Reading a nanobody interface on a bacterial CBS domain, one substitution at a time

A methionine sits at the heart of this site, its long, flexible, greasy side chain lying where several parts of a nanobody converge. It belongs to a bacterial CBS domain-containing protein; CBS domains often act as regulatory modules that sense nucleotides. Every structure and every binding effect described here is computed, and none is measured.

Target sequence: MKSRTVDSIMLPCPENLPLTPSVASGEKIVRAVELMIGHNLDRIAVIRDRRAIGMVRLEEAFKELGLEMPVPGNPE
Starting nanobody: QVQLQESGGGLVQAGGSLRLSCAASGTTDKILIMGWYRQAPGKEREFVATITRVGSTKYADSVKGRFTISRDNAKNTVYLQMNSLKPEDTAVYYCAVLVVTDELIRYWGQGTQVTVSS

Modelled complex:
């Protein structure tokens, strides 16, 4: 599936996850990656009907897209 | 649609330093991550360092404290400062970029040889 969405890889939303920025349910995984990299985040909320229904982790998004480039943000 | 031009490789004695550069051209406004990989003879290509558009970095354990990645966003150029070089660092070093379109696409440079003599 070329256009796999965040719904296919989302995880339960932790209670303290910031809701801004976020991606909508049904959004492409590529867009979630773009947003996370641009905001230096390792995770992002998934929203449906103005409510958080899950989250996506950057590492899982890379894995789902078949990318083996290491994820930025390793402890230094 | 992205072309990469690497430079700065060469021969250096152990303990020396080199600085690699990789200039990206073409549709560079969509580059999310730039980085360096290396491949020694008879070994698989391995990760060295990455830097994101916003400056977040990651390094392989074997190079931490010795190598520093940086970028000049205005020139779409990524650099690798390599200090305290060891013979084990001998490899072809490849620039790589991750570009976002409707998908994520990785582009590779042609590589530049780094040889560290003892």
């Amino acid at each position: 599936m070329k256009s796999r969405t965040v719904d296919s890889i989302m995880l339960p939303c932790p209670e303290n996850l910031p809701l801004t920025p976020s991606v909508a349910s049904g959004e492409k995984i590529v867009r979630a990656v773009e947003l996370m990299i641009g905001h230096n985040l390792d995770r992002i909320a998934v929203i449906r009907d103005r409510r958080a229904i899950g989250m996506v982790r950057l590492e899982e998004a890379f894995k789902e897209l078949g990318l083996e480039m290491p994820v930025p943000g390793n402890p230094e | 649609q992205v072309q990469l031009q690497e430079s700065g490789g060469g021969l250096v004695q152990a303990g020396g330093s080199l600085r690699l550069s990789c200039a990206a051209s073409g549709t560079t406004d969509k580059i999310l991550i730039m980085g360096w990989y290396r491949q020694a003879p008879g070994k698989e290509r391995e990760f060295v360092a990455t830097i994101t558009r916003v400056g977040s970095t990651k390094y392989a354990d074997s190079v931490k404290g010795r190598f520093t990645i940086s970028r000049d966003n205005a020139k779409n150029t990524v650099y690798l400062q390599m200090n305290s070089l060891k013979p084990e660092d001998t490899a072809v070093y490849y620039c790589a970029v991750l570009v976002v379109t409707d998908e994520l696409i990785r582009y590779w440079g042609q590589g530049t040889q780094v040889t560290v003599s003892s």

The methionine is the target's M69. Around it lie a greasy patch (V30, V33, I37, F62, L65, L67), two acids (E34, E68) and a loop running from P70 to N74. In the starting pose, the binder's I33, Y37, T50, L98 and R106 all touch M69, while its L104 reaches V30, V33, L65 and L67. Each mutant below is compared with the parent sequence, the best design up to that point. Before reading each result, try to guess it.

1. The first mutant carries T52N in CDR2 and L98T in CDR3. In the parent sequence, T52 touches the target's I37 and P72, and L98 covers F62, L67 and M69. Here's what T52N with L98T is predicted to do to this binder: it lowers affinity by a large margin, so the parent stays. The model gives no trustworthy pose, so there are no new contacts to read. Putting a polar threonine among greasy target residues probably hurts, but the pair can't be separated.

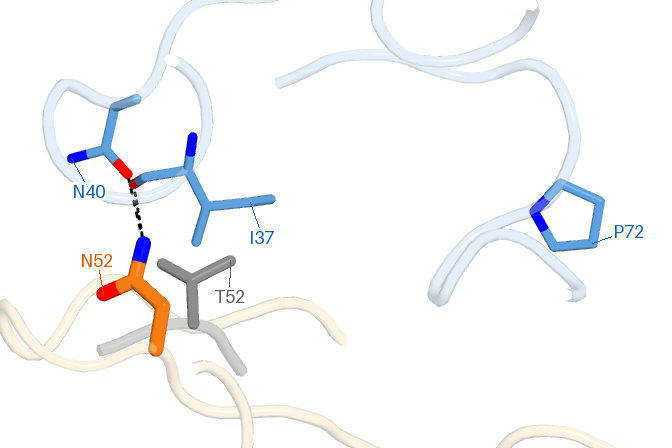
Close-up of T52N near the target's I37, N40 and P72, with the old side chain gray, the new one orange and the target's residues blue. In every panel, a dashed line is a polar contact in that particular model; some don't hold up in repeat predictions, and the text doesn't count them.

2. Next comes L104K, in CDR3. L104 nestles among the target's V30, V33, L65 and L67. Judged against the parent sequence, L104K is predicted to confer greatly diminished binding, and it is dropped. K104 keeps no lasting contact with the target, and the binder's L98 also loses F62. The likely reason is that a charged side chain is poorly suited to so greasy a patch.

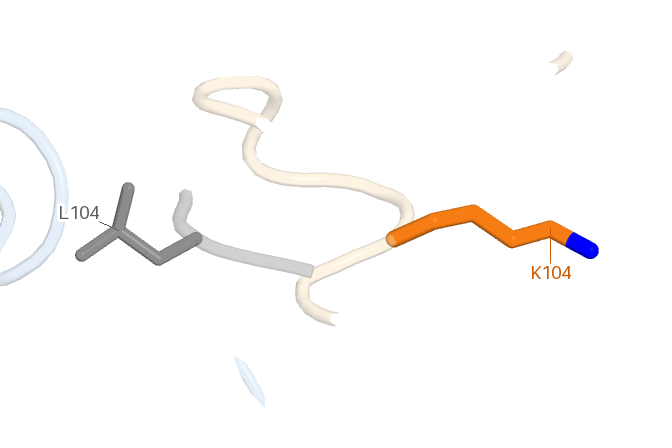
Close-up of L104K, with the old binder laid onto the new pose and no target residue close enough to be drawn.

3. This mutant pairs L32E in CDR1 with T57S in CDR2. L32 rests on the target's E34 and I37; T57 has no steady contact. The L32E and T57S variant shows reduced binding in the predictions, and the parent sequence is kept. E32 now sits near the target's E34, S57 only grazes P72, and the whole pose shifts. Repulsion between two negative charges is a plausible cause, though T57S came along too.

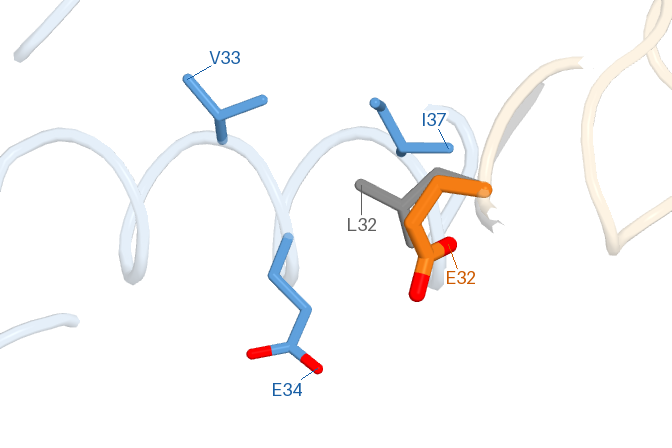
Close-up of L32E near the target's V33, E34 and I37.

4. R106E reverses a charge in CDR3, where R106 lies against the target's M69. For the R106E variant, predicted affinity for the target rises relative to the parent sequence, so it becomes the new parent. E106 touches L67 and E68, and its side chain hydrogen-bonds to the backbone of E68 and M69. It also sits close to the like-charged E68, but the binder's R45 now forms a salt bridge with that same acid. These polar contacts may outweigh the repulsion.

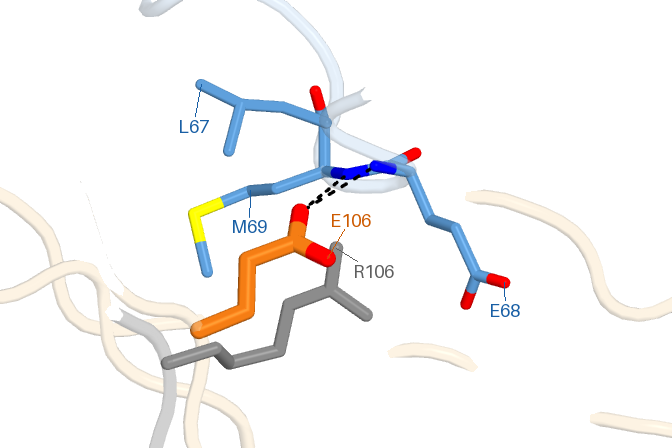
Close-up of R106E near the target's L67, E68 and M69.

5. L98V trims a CDR3 side chain that touches the target's F62, L67 and M69. Carrying L98V, the binder is expected to attach to the target less firmly, and the E106 parent stays. V98 keeps only M69, even though the binder's R53 gains a salt bridge with the target's E34. Valine is smaller than leucine, so it probably covers less of the greasy surface.

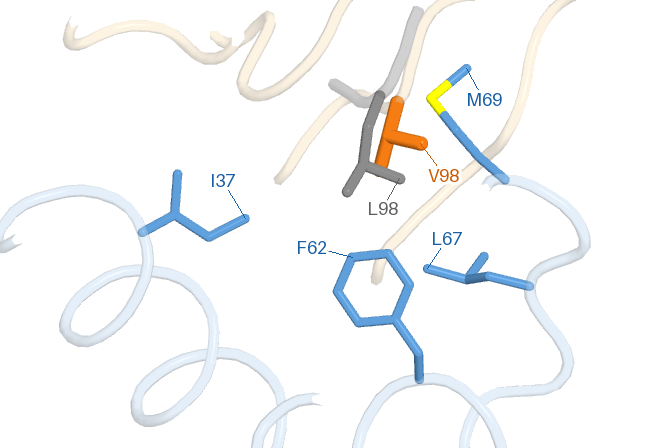
Close-up of L98V near the target's I37, F62, L67 and M69.

6. V100A shortens another CDR3 residue, one that leans on the target's E34. Here's what V100A is predicted to do to this binder: it leaves affinity about unchanged, and the parent sequence stands. A100 merely brushes V30, and the binder's S56 loses its hydrogen bond to N40. A small greasy side chain beside a charged residue may contribute little in the first place.

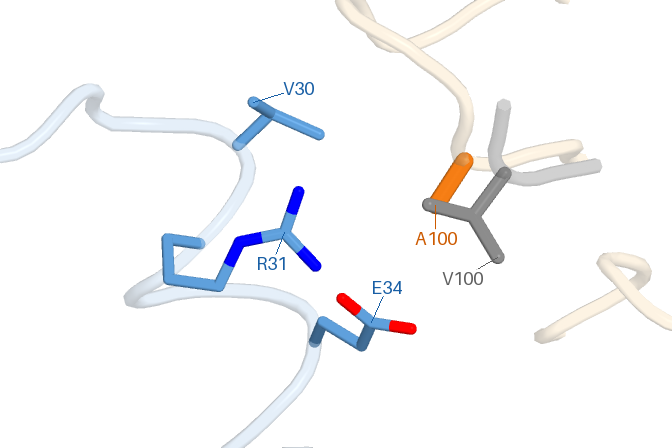
Close-up of V100A near the target's V30, R31 and E34.

7. L32E now appears alone, on the parent that carries E106. Here L32 touches the target's I37. Judged against the parent sequence, L32E is predicted to confer far weaker binding, and it is not kept. E32 has no steady contact, and the binder's I33 loses M69 and P72. Since the substitution acts alone, the loss is its own; an acid makes a poor replacement for a greasy side chain next to I37 and E34.

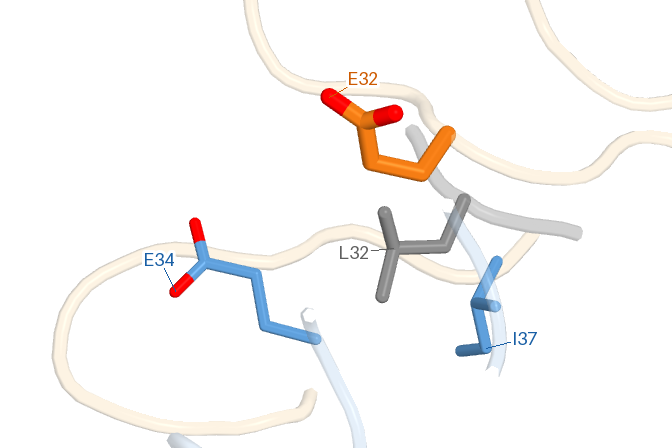
Close-up of L32E near the target's E34 and I37.

8. T50S is a gentle change in CDR2, where T50 just grazes the target's P72. The T50S variant shows roughly unchanged binding in the predictions, so the parent sequence remains. S50 grazes P72 in the same way, while neighbors rearrange: the binder's F47 swaps P70 for P72 and G73. Serine and threonine are both small and carry a hydroxyl, which probably explains the tie.

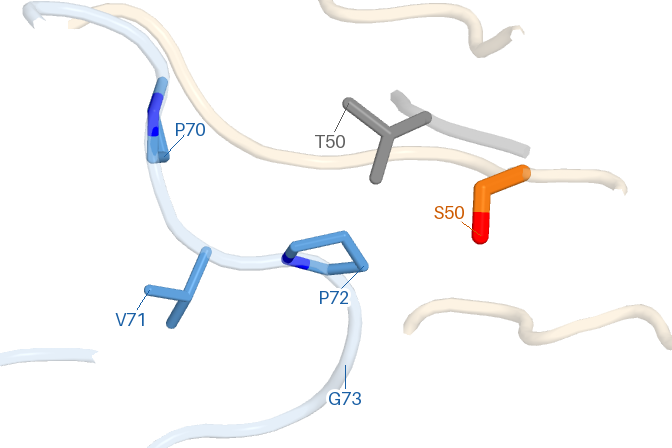
Close-up of T50S near the target's P70, V71, P72 and G73.

9. L104F returns to the CDR3 leucine set among the target's V30, V33, L65 and L67, this time with an aromatic ring. For the L104F variant, predicted affinity falls far below that of the parent sequence, which is retained. F104 touches the same four residues, so its own contacts don't explain the drop. The bulkier ring may simply fit badly, and the binder's L98 does lose F62.

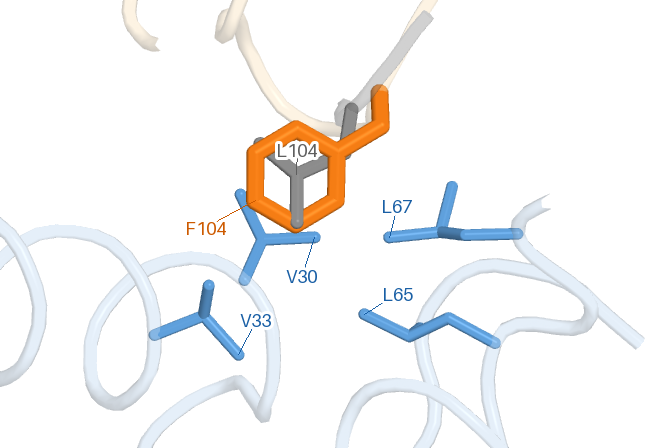
Close-up of L104F near the target's V30, V33, L65 and L67.

10. This mutant joins V100L and E106P, both in CDR3. V100 touches the target's E34; E106 touches L67 and E68 and hydrogen-bonds to the backbone of E68 and M69. Carrying V100L and E106P, the binder is expected to attach with about equal firmness, and the parent sequence stays. L100 reaches V30 and E34, and P106 meets L67 and M69, but R45 loses its salt bridge with E68. Gains and losses may cancel.

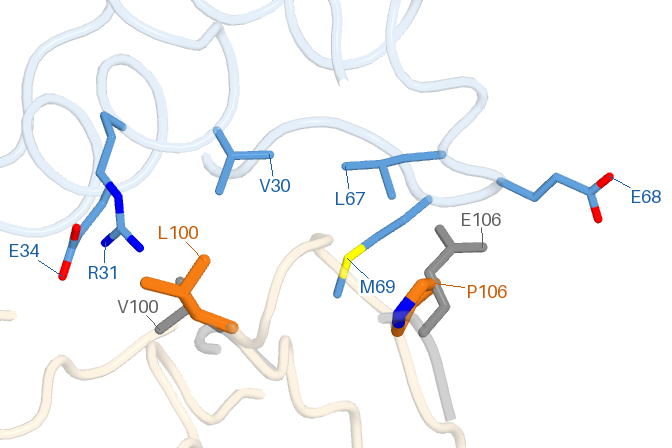
Close-up of V100L and E106P near the target's V30, R31, E34, L67, E68 and M69.

11. I33L in CDR1 is combined with V54K in CDR2. I33 touches the target's I37, F62, M69 and P72, while V54 touches G38. Here's what I33L with V54K is predicted to do to this binder: it raises affinity, and the double mutant becomes the parent. Yet L33 touches only I37, and K54 has no steady contact. The binder's F47 and T50 do gain P72, but the contacts don't clearly account for the gain, nor do they show which substitution matters.

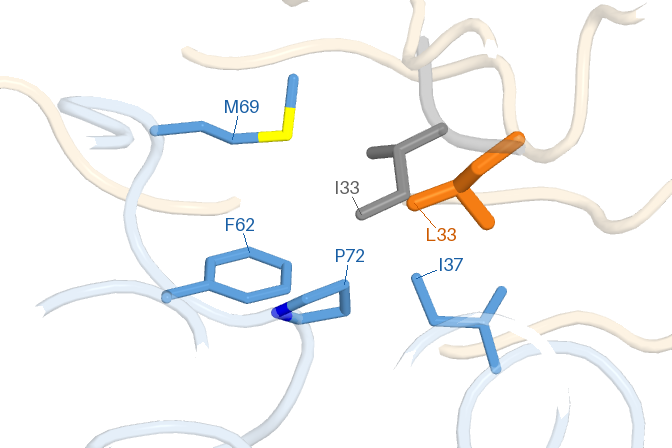
Close-up of I33L near the target's I37, F62, M69 and P72.

12. E106P is now tried alone, on the parent with L33 and K54. E106 touches the target's L67, E68 and M69, with side-chain hydrogen bonds to the backbone of E68 and M69. Judged against the parent sequence, E106P is predicted to confer improved binding, and it is carried forward. P106 keeps M69 but gives up those hydrogen bonds. The binder's W108 gains a side-chain hydrogen bond to the backbone of E68 and a contact with P70, which may compensate.

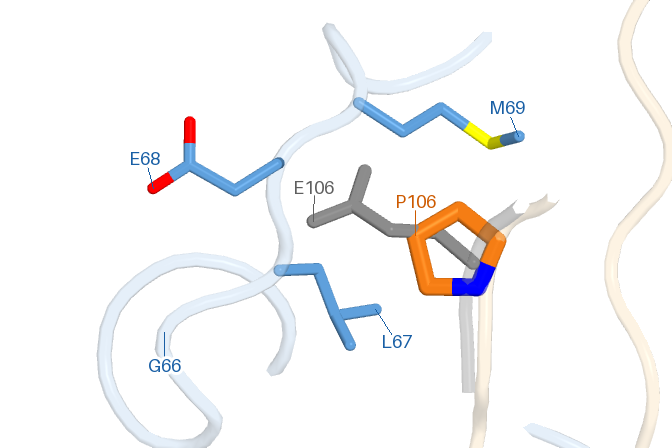
Close-up of E106P near the target's G66, L67, E68 and M69.

13. T52K in CDR2 is paired with V97L in CDR3. T52 lightly touches the target's I37, and V97 lightly touches M69. The T52K and V97L variant shows reduced binding in the predictions, so the parent sequence holds. K52 lies on I37 and hydrogen-bonds to N40, while L97 still only skims M69. Elsewhere, S56 and K58 lose N40, and P106 trades M69 for L67. The new hydrogen bond may not repay those losses, and the two substitutions can't be told apart.

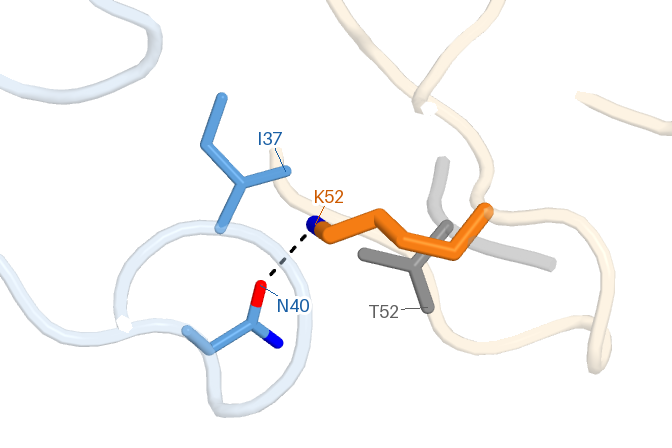
Close-up of T52K near the target's I37 and N40.

14. L33I puts the original CDR1 residue back; L33 touches the target's I37. For the L33I variant, predicted affinity falls relative to the parent sequence, which keeps its leucine. I33 touches I37 as well, so the contacts don't explain the difference. The two side chains match in size and greasiness and differ in shape, which may be what counts.

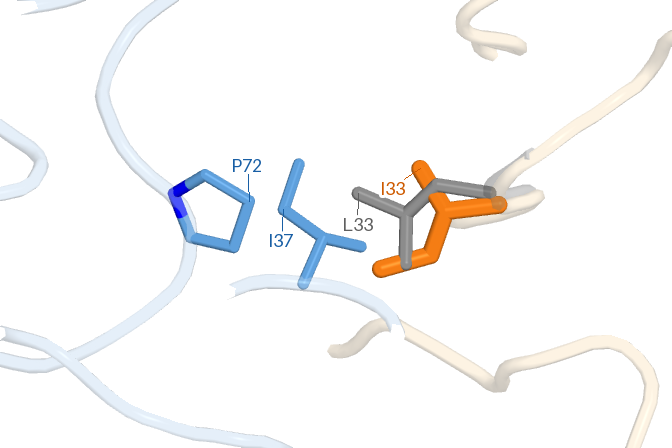
Close-up of L33I near the target's I37 and P72.

15. L98Y and P106V change two CDR3 residues that both touch the target's M69. Carrying L98Y and P106V, the binder is expected to attach much less firmly, and the parent sequence stays. Y98 meets F62 and P70 and its side chain hydrogen-bonds to the backbone of E68, while V106 touches L67. The pose shifts, and the binder's Y37 loses M69. Tyrosine's bulk may force that shift, though P106V could share the blame.

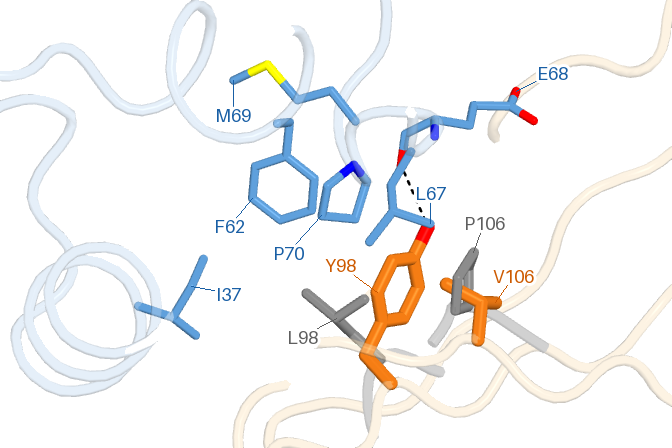
Close-up of L98Y and P106V near the target's I37, F62, L67, E68, M69 and P70.

16. D102Y replaces a CDR3 acid that barely reaches the target's V30. Here's what D102Y is predicted to do to this binder: it keeps affinity about the same, so the parent sequence is unchanged. Y102 also only skims V30. A side chain with so little contact probably has little influence, whatever its chemistry.

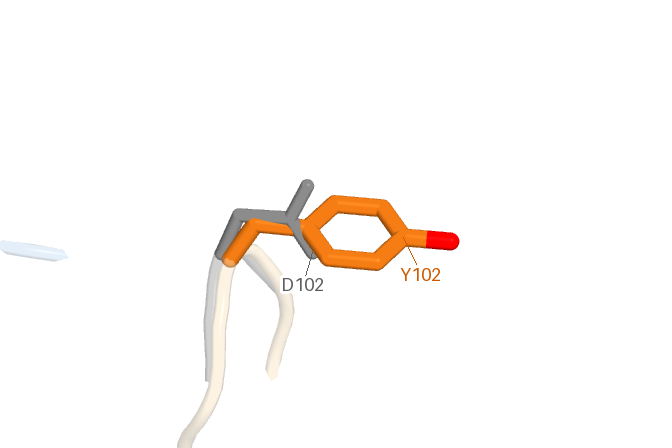
Close-up of D102Y, with no target residue close enough to be drawn.

The best design overall is therefore the parent with L33, K54 and P106, predicted to bind far better than the starting nanobody.

Final design: QVQLQESGGGLVQAGGSLRLSCAASGTTDKILLMGWYRQAPGKEREFVATITRKGSTKYADSVKGRFTISRDNAKNTVYLQMNSLKPEDTAVYYCAVLVVTDELIPYWGQGTQVTVSS

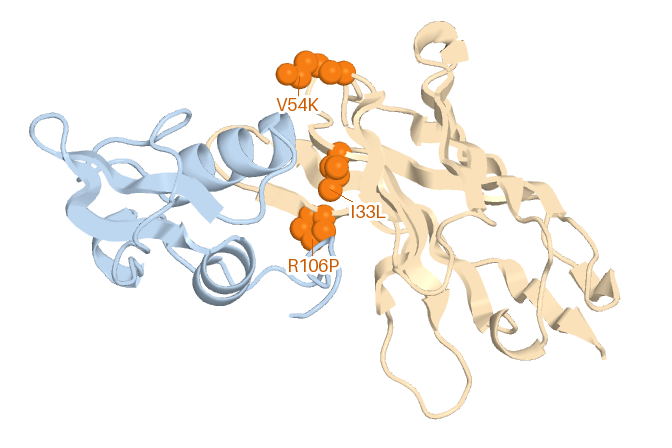
The whole final complex, target pale blue and binder pale orange, with the side chains that differ from the start shown as orange spheres.

What does this target want from a binder? The predictions favor greasy side chains of the right size against its greasy patch. Position 104 needs leucine: both a lysine and a phenylalanine cost a great deal. Position 98 also favors leucine over valine; threonine and tyrosine fared badly too, though only alongside other substitutions. Position 32 should stay greasy, and an acid there, near E34, is best avoided. At position 33, leucine is preferred to isoleucine, for reasons the contacts don't reveal.

Position 106 depends on its surroundings. Glutamate improves on arginine, and proline improves on glutamate once L33 and K54 are present, but proline with V100L made no difference earlier. Positions 50, 100 and 102 tolerate the changes tried, so they offer little leverage. The value of K54 remains unproven, since it was never tested alone.

Around the P70 to N74 loop, the final model relies on Y37, F47, K58, Y59, D61 and W108, mixing greasy contacts with hydrogen bonds. None of these was varied, so keeping them is the cautious choice, not a tested lesson.